The target was a bacterial rhodanese-related sulfurtransferase, possibly a single domain of it, and the binder was a nanobody. The site posed a mixed problem. A greasy patch around Ile90, Phe53 and Val56 sat among charges of both signs, with Arg8 on one side and Glu86 and Glu96 on others, while the strand around Asn57 offered exposed backbone. A binder had to cover the grease, answer the charges and pair with the strand all at once. Every structure and every binding effect described here was computed; none was measured.

Target sequence: MVGSAIGRLEVWYAAECNGEWEHTYGIVIETLDNPGWRLRVDLAETTLRDVAFTAVNRETSPQDWIDCRVKDGSFQGCGGAGNLEEIITIFLGWAESYRGK

Starting binder sequence: DVQLVESGGGLVQPGGSLRLSCAASESISGIDLLAWYRQGPGEQRELVAVILRNGNTAYADSVKGRFTISRDNAKNMVYLLMSNLRPEDTAVYYCNRGRGSPWGQGTQVTVSS

The predicted pose of the binder on its target:
Amino acid sequence: MVGSAIGRLEVWYAAECNGEWEHTYGIVIETLDNPGWRLRVDLAETTLRDVAFTAVNRETSPQDWIDCRVKDGSFQGCGGAGNLEEIITIFLGWAESYRGK
Amino acid sequence: DVQLVESGGGLVQPGGSLRLSCAASESISGIDLLAWYRQGPGEQRELVAVILRNGNTAYADSVKGRFTISRDNAKNMVYLLMSNLRPEDTAVYYCNRGRGSPWGQGTQVTVSS
């Protein structure tokens, strides 16, 4: 195991905390009523704020789908009930590739 | 740790096909995400396709239905099969796993009549 998705997300979050960002912005993980998951990561004033993210998606079934994009200054990943770890992993793959270029 | 080396690029006509390869220096079976990116002239590097350890994939809208990402854990290879290529697919293509991994040299794909 090369580190859990949650542990890696925690590391990213901790690195973005600067005494100011975390009082206004943050990370939200919530359930959707169809059912599913949504991950929102605020990117304003982070190292990723100006880094491009090309939206990606997969629609396998109503229960197995992913839609990840940057919109309105945040990463927004949505997916089916079993897709939370995949959404987090896609965010981390992008975020970790762009140390704040 | 893991080094990823891209190859298989070249000059191709519109409508043509090309398969890119990404060779890993170590086992990829435990790598949770592998992805292809591309960077066109004067543009930022953009995500094209991802493949997860469980085999699930996701694609940018601009390439869905035309590109297929795959991984061969036994050979430590990641592939991008590109079909019905268009001039706007011209770019240097890179593979990467995240985790702060450095970018490789990439492989140039040029789609031109």
């Amino acid at each position: 195991m090369v580190g859990s998705a949650i542990g890696r997300l925690e590391v990213w979050y901790a690195a973005e905390c600067n005494g100011e960002w975390e009082h206004t912005y943050g990370i939200v993980i919530e359930t959707l009523d169809n059912p599913g998951w949504r991950l929102r990561v605020d990117l304003a004033e982070t190292t990723l704020r100006d880094v491009a993210f090309t939206a990606v998606n997969r629609e396998t079934s109503p229960q197995d789908w992913i839609d990840c994009r940057v919109k309105d200054g945040s990463f927004q990943g949505c997916g089916g009930a079993g897709n939370l770890e995949e959404i987090i992993t896609i965010f981390l793959g992008w975020a970790e590739s762009y140390r704040g270029k | 740790d893991v080094q990823l080396v891209e190859s298989g690029g070249g000059l191709v006509q519109p409508g043509g096909s090309l398969r890119l390869s990404c060779a890993a220096s170590e086992s990829i079976s435990g790598i949770d995400l592998l992805a292809w990116y591309r960077q066109g002239p004067g543009e930022q590097r953009e995500l094209v396709a991802v493949i997860l350890r469980n085999g699930n994939t996701a694609y940018a809208d601009s390439v869905k239905g035309r590109f297929t990402i795959s991984r061969d854990n036994a050979k430590n290879m990641v592939y991008l099969l590109m079909s019905n290529l268009r001039p706007e697919d011209t770019a240097v293509y890179y593979c990467n796993r995240g985790r702060g991994s450095p970018w490789g040299q990439g492989t140039q794909v040029t789609v031109s009549s």

Numbering ran sequentially along each chain. "The parent" means the best design so far, to which each candidate's mutations were added.

### Candidate 1: positions 57, 59 and 98

The first candidate carried p.Thr57Gln/p.Tyr59Asp/p.Gly98Val. In CDR2, the binder's Thr57 made a backbone hydrogen bond to target Arg58, and Tyr59 paired backbone to backbone with target Asn57. Gly98, in CDR3, only grazed Gly93, Glu96 and Ser97. The combination was expected to weaken binding greatly, and the parent stayed. No reliable complex was modelled, so the new contacts are unknown. A negative charge at 59 may have suited the strand edge poorly, but the three changes were not separated.

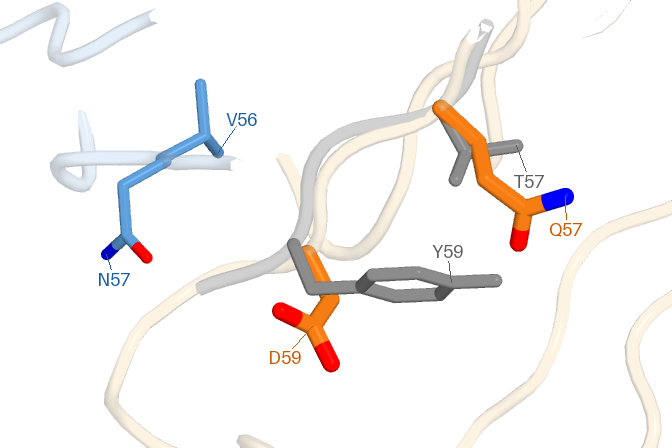
p.Tyr59Asp and p.Thr57Gln near target Val56 and Asn57, with old side chains gray, new ones orange and target residues blue. The close-ups each come from a single predicted structure, whose polar contacts are dashed; the discussion ignores those that don't recur across predictions.

### Candidate 2: positions 30, 32 and 50

Here the mutations were p.Gly30Asp/p.Asp32Thr/p.Val50Ile. Gly30 in CDR1 had no steady contact. Asp32, also in CDR1, formed a salt bridge with target Arg8 and lay against Thr89, while Val50 in CDR2 covered Ile90. Incorporating the three was predicted to reduce affinity sharply, so none was kept. The model gave no trustworthy placement. Thr32 is uncharged and could not replace the salt bridge to Arg8, which may be part of the reason.

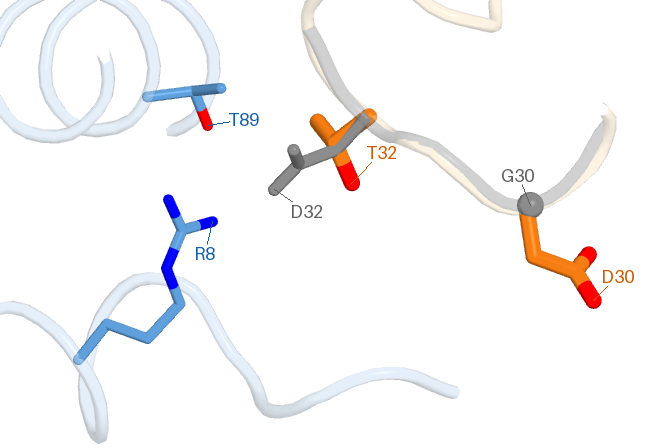
p.Asp32Thr and p.Gly30Asp beside target Arg8 and Thr89.

### Candidate 3: positions 52, 56 and 58

This candidate combined p.Leu52Tyr/p.Asn56Tyr/p.Ala58Asp, all in CDR2. Leu52 lay against target Glu86. Asn56 hydrogen-bonded to Glu86 and touched Arg58, and Ala58 nestled against Val56 and Asn57. With these mutations, computed binding came out far weaker than for the parent, which was retained. The predicted complex lost its definition. Asp58 would have put a charge where a small nonpolar side chain had met Val56, a plausible but unisolated cause.

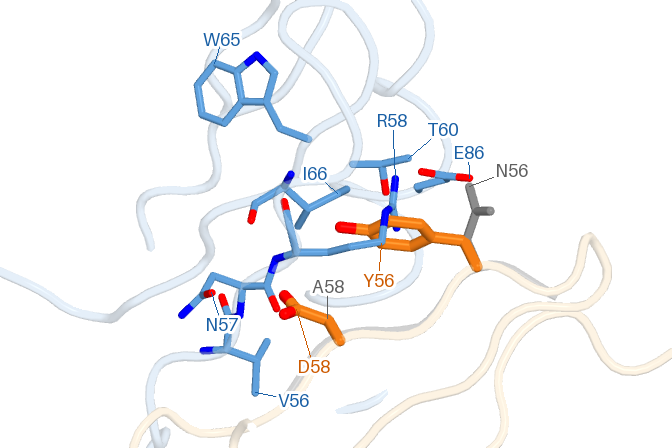
p.Asn56Tyr and p.Ala58Asp among target residues including Val56, Asn57, Arg58 and Glu86.

### Candidate 4: positions 32, 57 and 59

The set was p.Asp32Phe/p.Thr57Tyr/p.Tyr59Asp. It altered the Arg8 salt bridge residue, the backbone contact to Arg58 and the residue paired with Asn57. It was expected to weaken binding by a wide margin, and the parent was unchanged. Again no dependable interface was modelled. Phe32 could not supply the negative charge that had faced Arg8, though its share of the loss cannot be told from that of the two CDR2 changes.

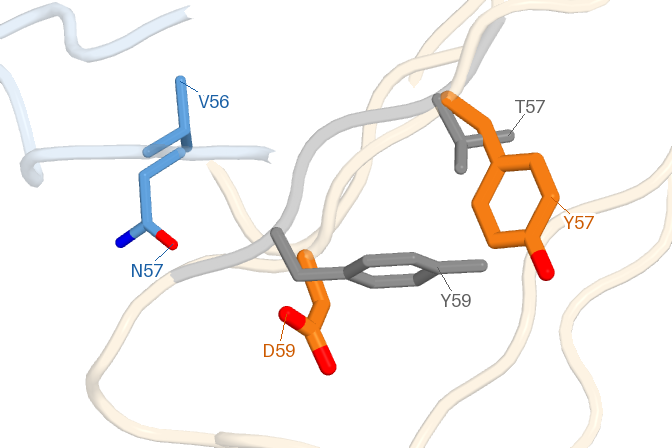
p.Thr57Tyr and p.Tyr59Asp near target Val56 and Asn57.

### Candidate 5: positions 96, 99 and 100

Three CDR3 mutations were joined: p.Asn96Arg/p.Arg99Lys/p.Gly100Lys. Asn96 brushed target Ser97. Arg99 touched Arg8 despite their like charges and made a backbone hydrogen bond to Glu96, with which Gly100 also paired through its backbone. Incorporating this set was predicted to reduce affinity greatly, and it was dropped. The binder's position could not be modelled with confidence. Crowding more positive charge into a loop near Arg8 may have been unfavorable.

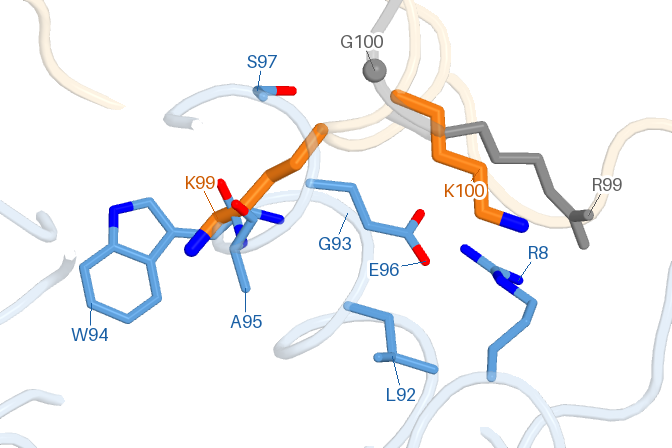
p.Arg99Lys and p.Gly100Lys around target Arg8, Trp94, Glu96 and Ser97.

### Candidate 6: positions 32, 33 and 99

The mutations were p.Asp32Ser/p.Leu33Tyr/p.Arg99Asn. Asp32 held its salt bridge with Arg8, Leu33 in CDR1 covered target Thr89 and Ile90, and Arg99 sat against Arg8. With all three changed, binding was predicted to be far weaker than for the parent, which stood. No firm set of contacts emerged. Ser32, being neutral, gave up the charge complement to Arg8, but the effects of Tyr33 and Asn99 remained entangled with it.

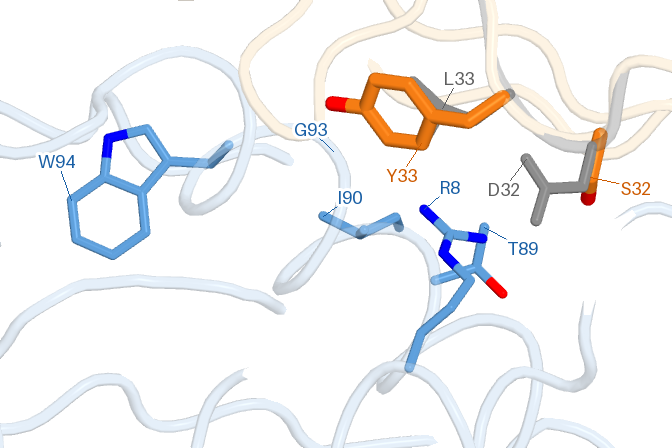
p.Leu33Tyr and p.Asp32Ser near target Arg8, Thr89, Ile90 and Trp94.

### Candidate 7: position 97

A single mutation, p.Arg97Asn, changed a CDR3 residue that had no steady contact with the target. It was expected to improve binding, and it was carried forward into the new parent. Asn97 made no steady contact either. Gly98 gained a backbone hydrogen bond to target Arg8, while Glu46 lost its bond to Thr54, and Arg99 and Gly100 lost theirs to Glu96. That tally does not explain the gain; less positive charge in a loop near Arg8 may have helped.

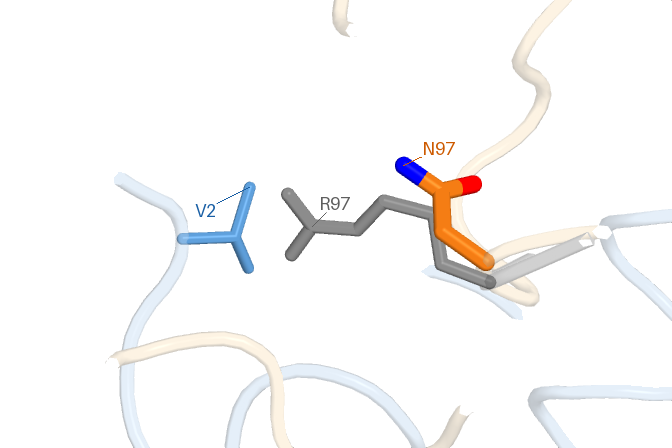
p.Arg97Asn in CDR3, with target Val2.

### Candidate 8: positions 30, 56 and 102

Added to the new parent were p.Gly30Ala/p.Asn56Asp/p.Pro102Asn. Gly30 touched nothing steadily, Asn56 hydrogen-bonded to target Glu86 and lay against Arg58, and Pro102 in CDR3 skimmed Lys101. Incorporating them was predicted to lower affinity severely, and the parent held. The modelled complex was not reliable. Asp56 would have faced Glu86 with a matching negative charge, a likely though unisolated penalty.

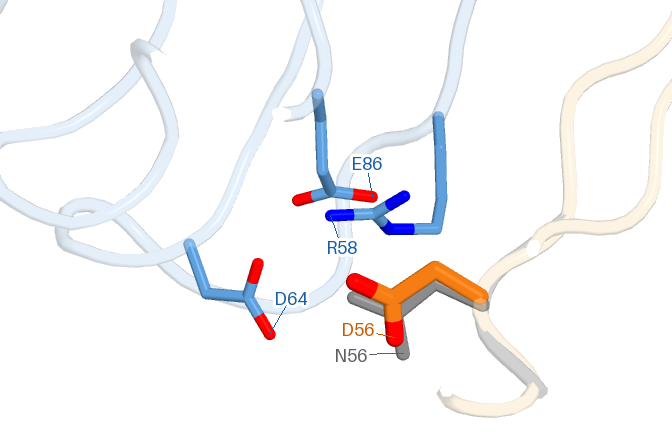
p.Asn56Asp close to target Arg58, Asp64 and Glu86.

### Candidate 9: position 33

This candidate tested p.Leu33Tyr alone. In the parent, Leu33 rested on target Thr89 and Ile90. With p.Leu33Tyr, computed binding came out far weaker than for the parent, so Leu33 stayed. No credible pose was obtained. The larger, more polar Tyr may not have been accommodated against this patch with the rest of the parent unchanged.

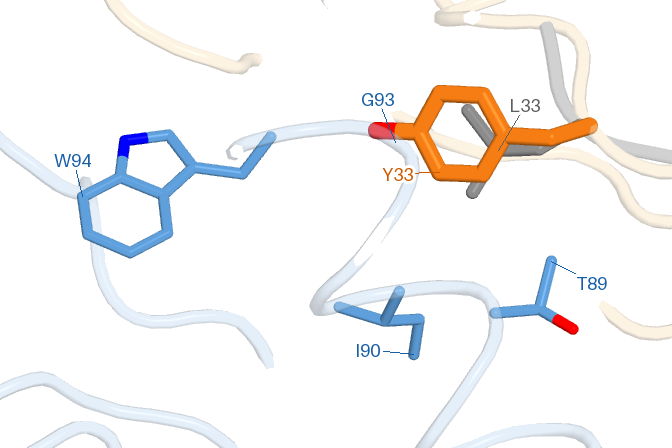
p.Leu33Tyr facing target Thr89, Ile90, Gly93 and Trp94.

### Candidate 10: positions 52, 56 and 96

The mutations were p.Leu52His/p.Asn56Gln/p.Asn96Tyr. Leu52 lay against target Glu86 and Thr89, Asn56 hydrogen-bonded to Glu86, and Asn96 grazed Ser97. The group was expected to weaken binding heavily and was not adopted. The interface could not be modelled securely. Gln56 kept the amide but was longer, so a close fit at Glu86 may have been disturbed; the other two changes could equally have mattered.

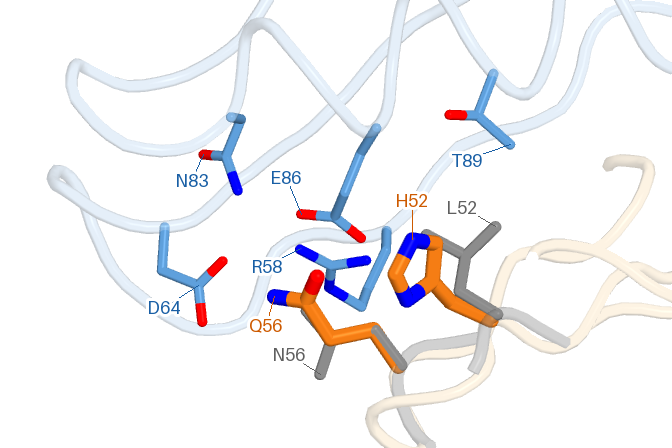
p.Asn56Gln and p.Leu52His near target Arg58, Glu86 and Thr89.

### Candidate 11: position 99

Here p.Arg99Leu stood alone. Arg99 had rested against target Arg8, an awkward meeting of like charges. Incorporating p.Arg99Leu was nonetheless predicted to reduce affinity, plainly rather than drastically, and Arg99 was retained. Leu99 moved its contact to Val2, a sensible nonpolar match, while Asp32 no longer touched Thr89. That lost contact may have contributed, but the contacts do not fully account for the result.

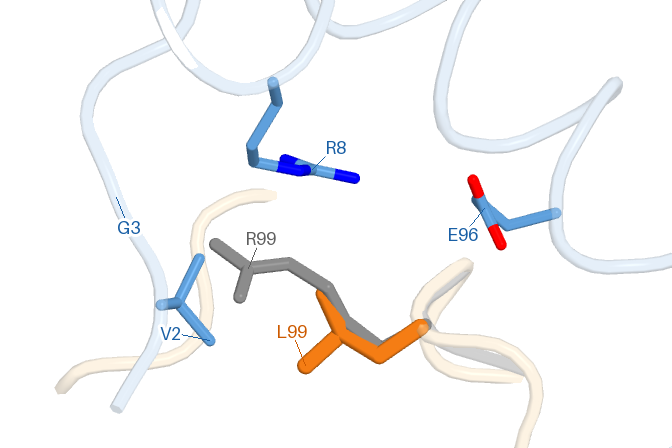
p.Arg99Leu near target Val2, Gly3, Arg8 and Glu96.

### Candidate 12: positions 52, 57 and 100

This set was p.Leu52Glu/p.Thr57Trp/p.Gly100Met. Leu52 covered part of Glu86 and Thr89, Thr57 kept its backbone bond to Arg58, and Gly100 just reached Glu96. With the set in place, predicted binding was far weaker than for the parent, which remained. No well-defined complex was modelled. Glu52 would have set one negative charge against another at Glu86, a probable contributor that was not tested alone.

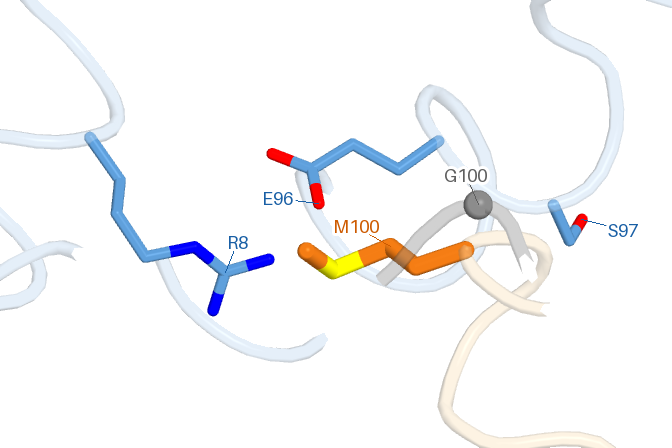
p.Gly100Met beside target Arg8, Glu96 and Ser97.

### Candidate 13: positions 33, 59 and 99

The mutations p.Leu33Tyr/p.Tyr59Arg/p.Arg99Leu came together. Leu33 touched target Thr89 and Ile90, Tyr59 paired through its backbone with Asn57, and Arg99 sat against Arg8. The trio was expected to improve binding, and all three became part of the parent. Tyr33 kept both contacts and added Gly93, and Leu99 met Val2. Arg59 kept the backbone pairing, while its side chain also hydrogen-bonded to the backbone of Asn57. Glu46 regained Thr54, and Asn96 settled against Ser97. Asp32 lost its contacts with Arg8 and Thr89, and Lys64 its bond to Asn57. Since Tyr33 and Leu99 had each been predicted to hurt alone, the gain probably depended on the combination; Arg59 was never isolated.

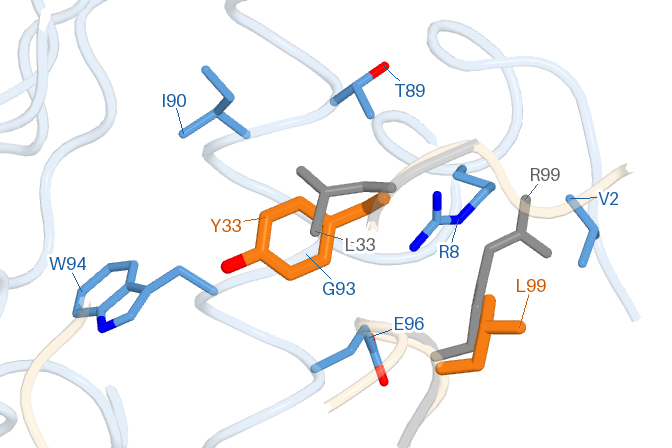
p.Leu33Tyr and p.Arg99Leu among target Val2, Arg8, Thr89, Ile90 and Gly93.

### Candidate 14: position 54

Only p.Asn54His was introduced. Asn54, in CDR2, hydrogen-bonded to target Glu86. Incorporating the His was predicted to reduce affinity, a plain loss, and Asn54 was kept. His54 made no steady contact. Asp32 recovered its salt bridge with Arg8, but Tyr37 and Asn96 left Ser97, Gly98 lost its bond to Arg8, and Arg45 came near the like-charged Lys101. Losing the polar contact to Glu86 was the likeliest direct cost.

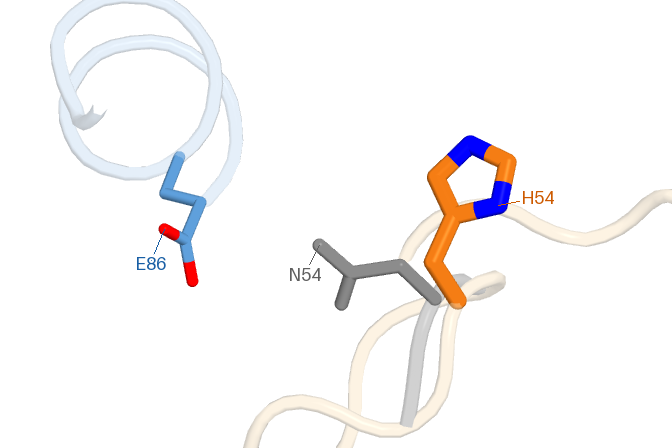
p.Asn54His facing target Glu86.

### Candidate 15: position 50

The sole mutation was p.Val50Gln, replacing a CDR2 side chain that covered target Ile90. With p.Val50Gln, binding was computed to be far weaker than for the parent, so Val50 remained. The complex was no longer confidently modelled. A polar amide is a poor partner for the nonpolar Ile90, which probably explains much of the loss.

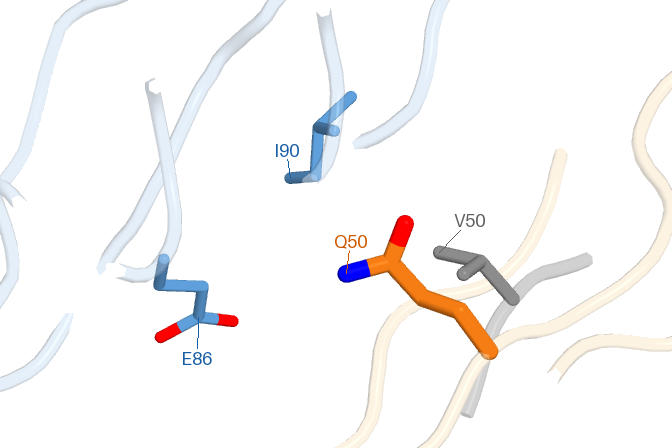
p.Val50Gln near target Glu86 and Ile90.

### Candidate 16: positions 50, 52 and 96

This candidate carried p.Val50Tyr/p.Leu52Lys/p.Asn96Ser. Val50 covered Ile90, Leu52 lay against Glu86, and Asn96 touched Ser97. The set was expected to weaken binding greatly, and the parent was untouched. The model settled on no dependable arrangement. Lys52 had the right charge for Glu86, yet that was not enough in this company; the bulk of Tyr50 over Ile90 may have been the obstacle.

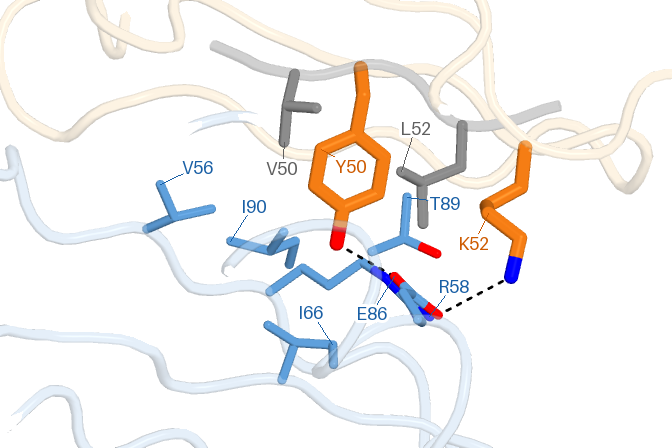
p.Val50Tyr and p.Leu52Lys near target Arg58, Glu86, Thr89 and Ile90.

### Candidate 17: positions 58, 59 and 96

The mutations were p.Ala58Thr/p.Arg59Tyr/p.Asn96Ser. Ala58 lay against target Val56, Asn57 and Ile66, Arg59 bonded to Asn57 through both backbone and side chain, and Asn96 touched Ser97. Incorporating them was predicted to reduce affinity sharply, and the parent stood. Thr58 lost Ile66, and Tyr59 kept only the backbone pairing. Ser96 hydrogen-bonded to Ser97, and Lys64 regained Asn57. Losing the Arg59 side-chain bond may have hurt, but these modest shifts do not explain so large a drop.

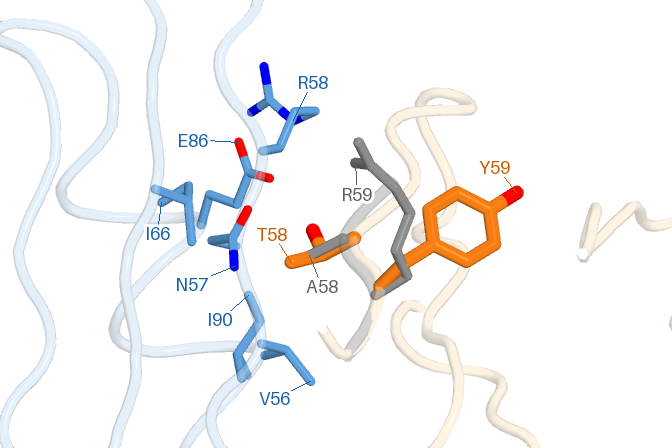
p.Ala58Thr and p.Arg59Tyr near target Val56, Asn57, Arg58 and Ile66.

### The overall best

The strongest predicted binder was candidate 13, which carried p.Leu33Tyr/p.Tyr59Arg/p.Arg97Asn/p.Arg99Leu relative to the start and was computed to bind far more strongly than it.

Final binder sequence: DVQLVESGGGLVQPGGSLRLSCAASESISGIDYLAWYRQGPGEQRELVAVILRNGNTARADSVKGRFTISRDNAKNMVYLLMSNLRPEDTAVYYCNNGLGSPWGQGTQVTVSS

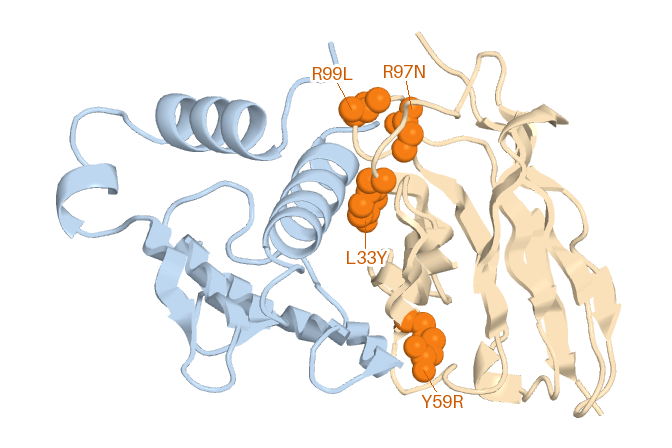
The whole final complex, with the target pale blue, the binder pale orange and the side chains that differ from the start shown as orange spheres.

### What this target wanted from a binder

The predictions favored a compact, nonpolar residue at 50 over Ile90. Gln failed there alone, and Ile and Tyr failed in company. Asn54 was worth keeping for Glu86, and Asn56 probably was too, since Tyr, Asp and Gln all failed there within groups. Leu52 also looked best left alone: aromatic, acidic and basic replacements all failed, though never singly.

Along the strand, the predictions favored a small Ala58 and backbone pairing at 59, where Arg added a side-chain bond to Asn57. Asp59 failed twice, each time in company. Thr57 tolerated none of its larger replacements, again only in groups. The framework contacts from Gln44, Glu46 and Leu47 were never varied, so keeping them was the cautious choice.

Near Arg8, the predictions favored less positive charge in CDR3, most clearly through Asn97. Tyr33 and Leu99 belonged together with Arg59; neither of the first two should be borrowed alone. Asp32 was best kept, although its salt bridge was absent from the final model and so was not essential there. Bulk or added charge at Gly98 and Gly100 was best avoided, with the caution that neither glycine was tested by itself.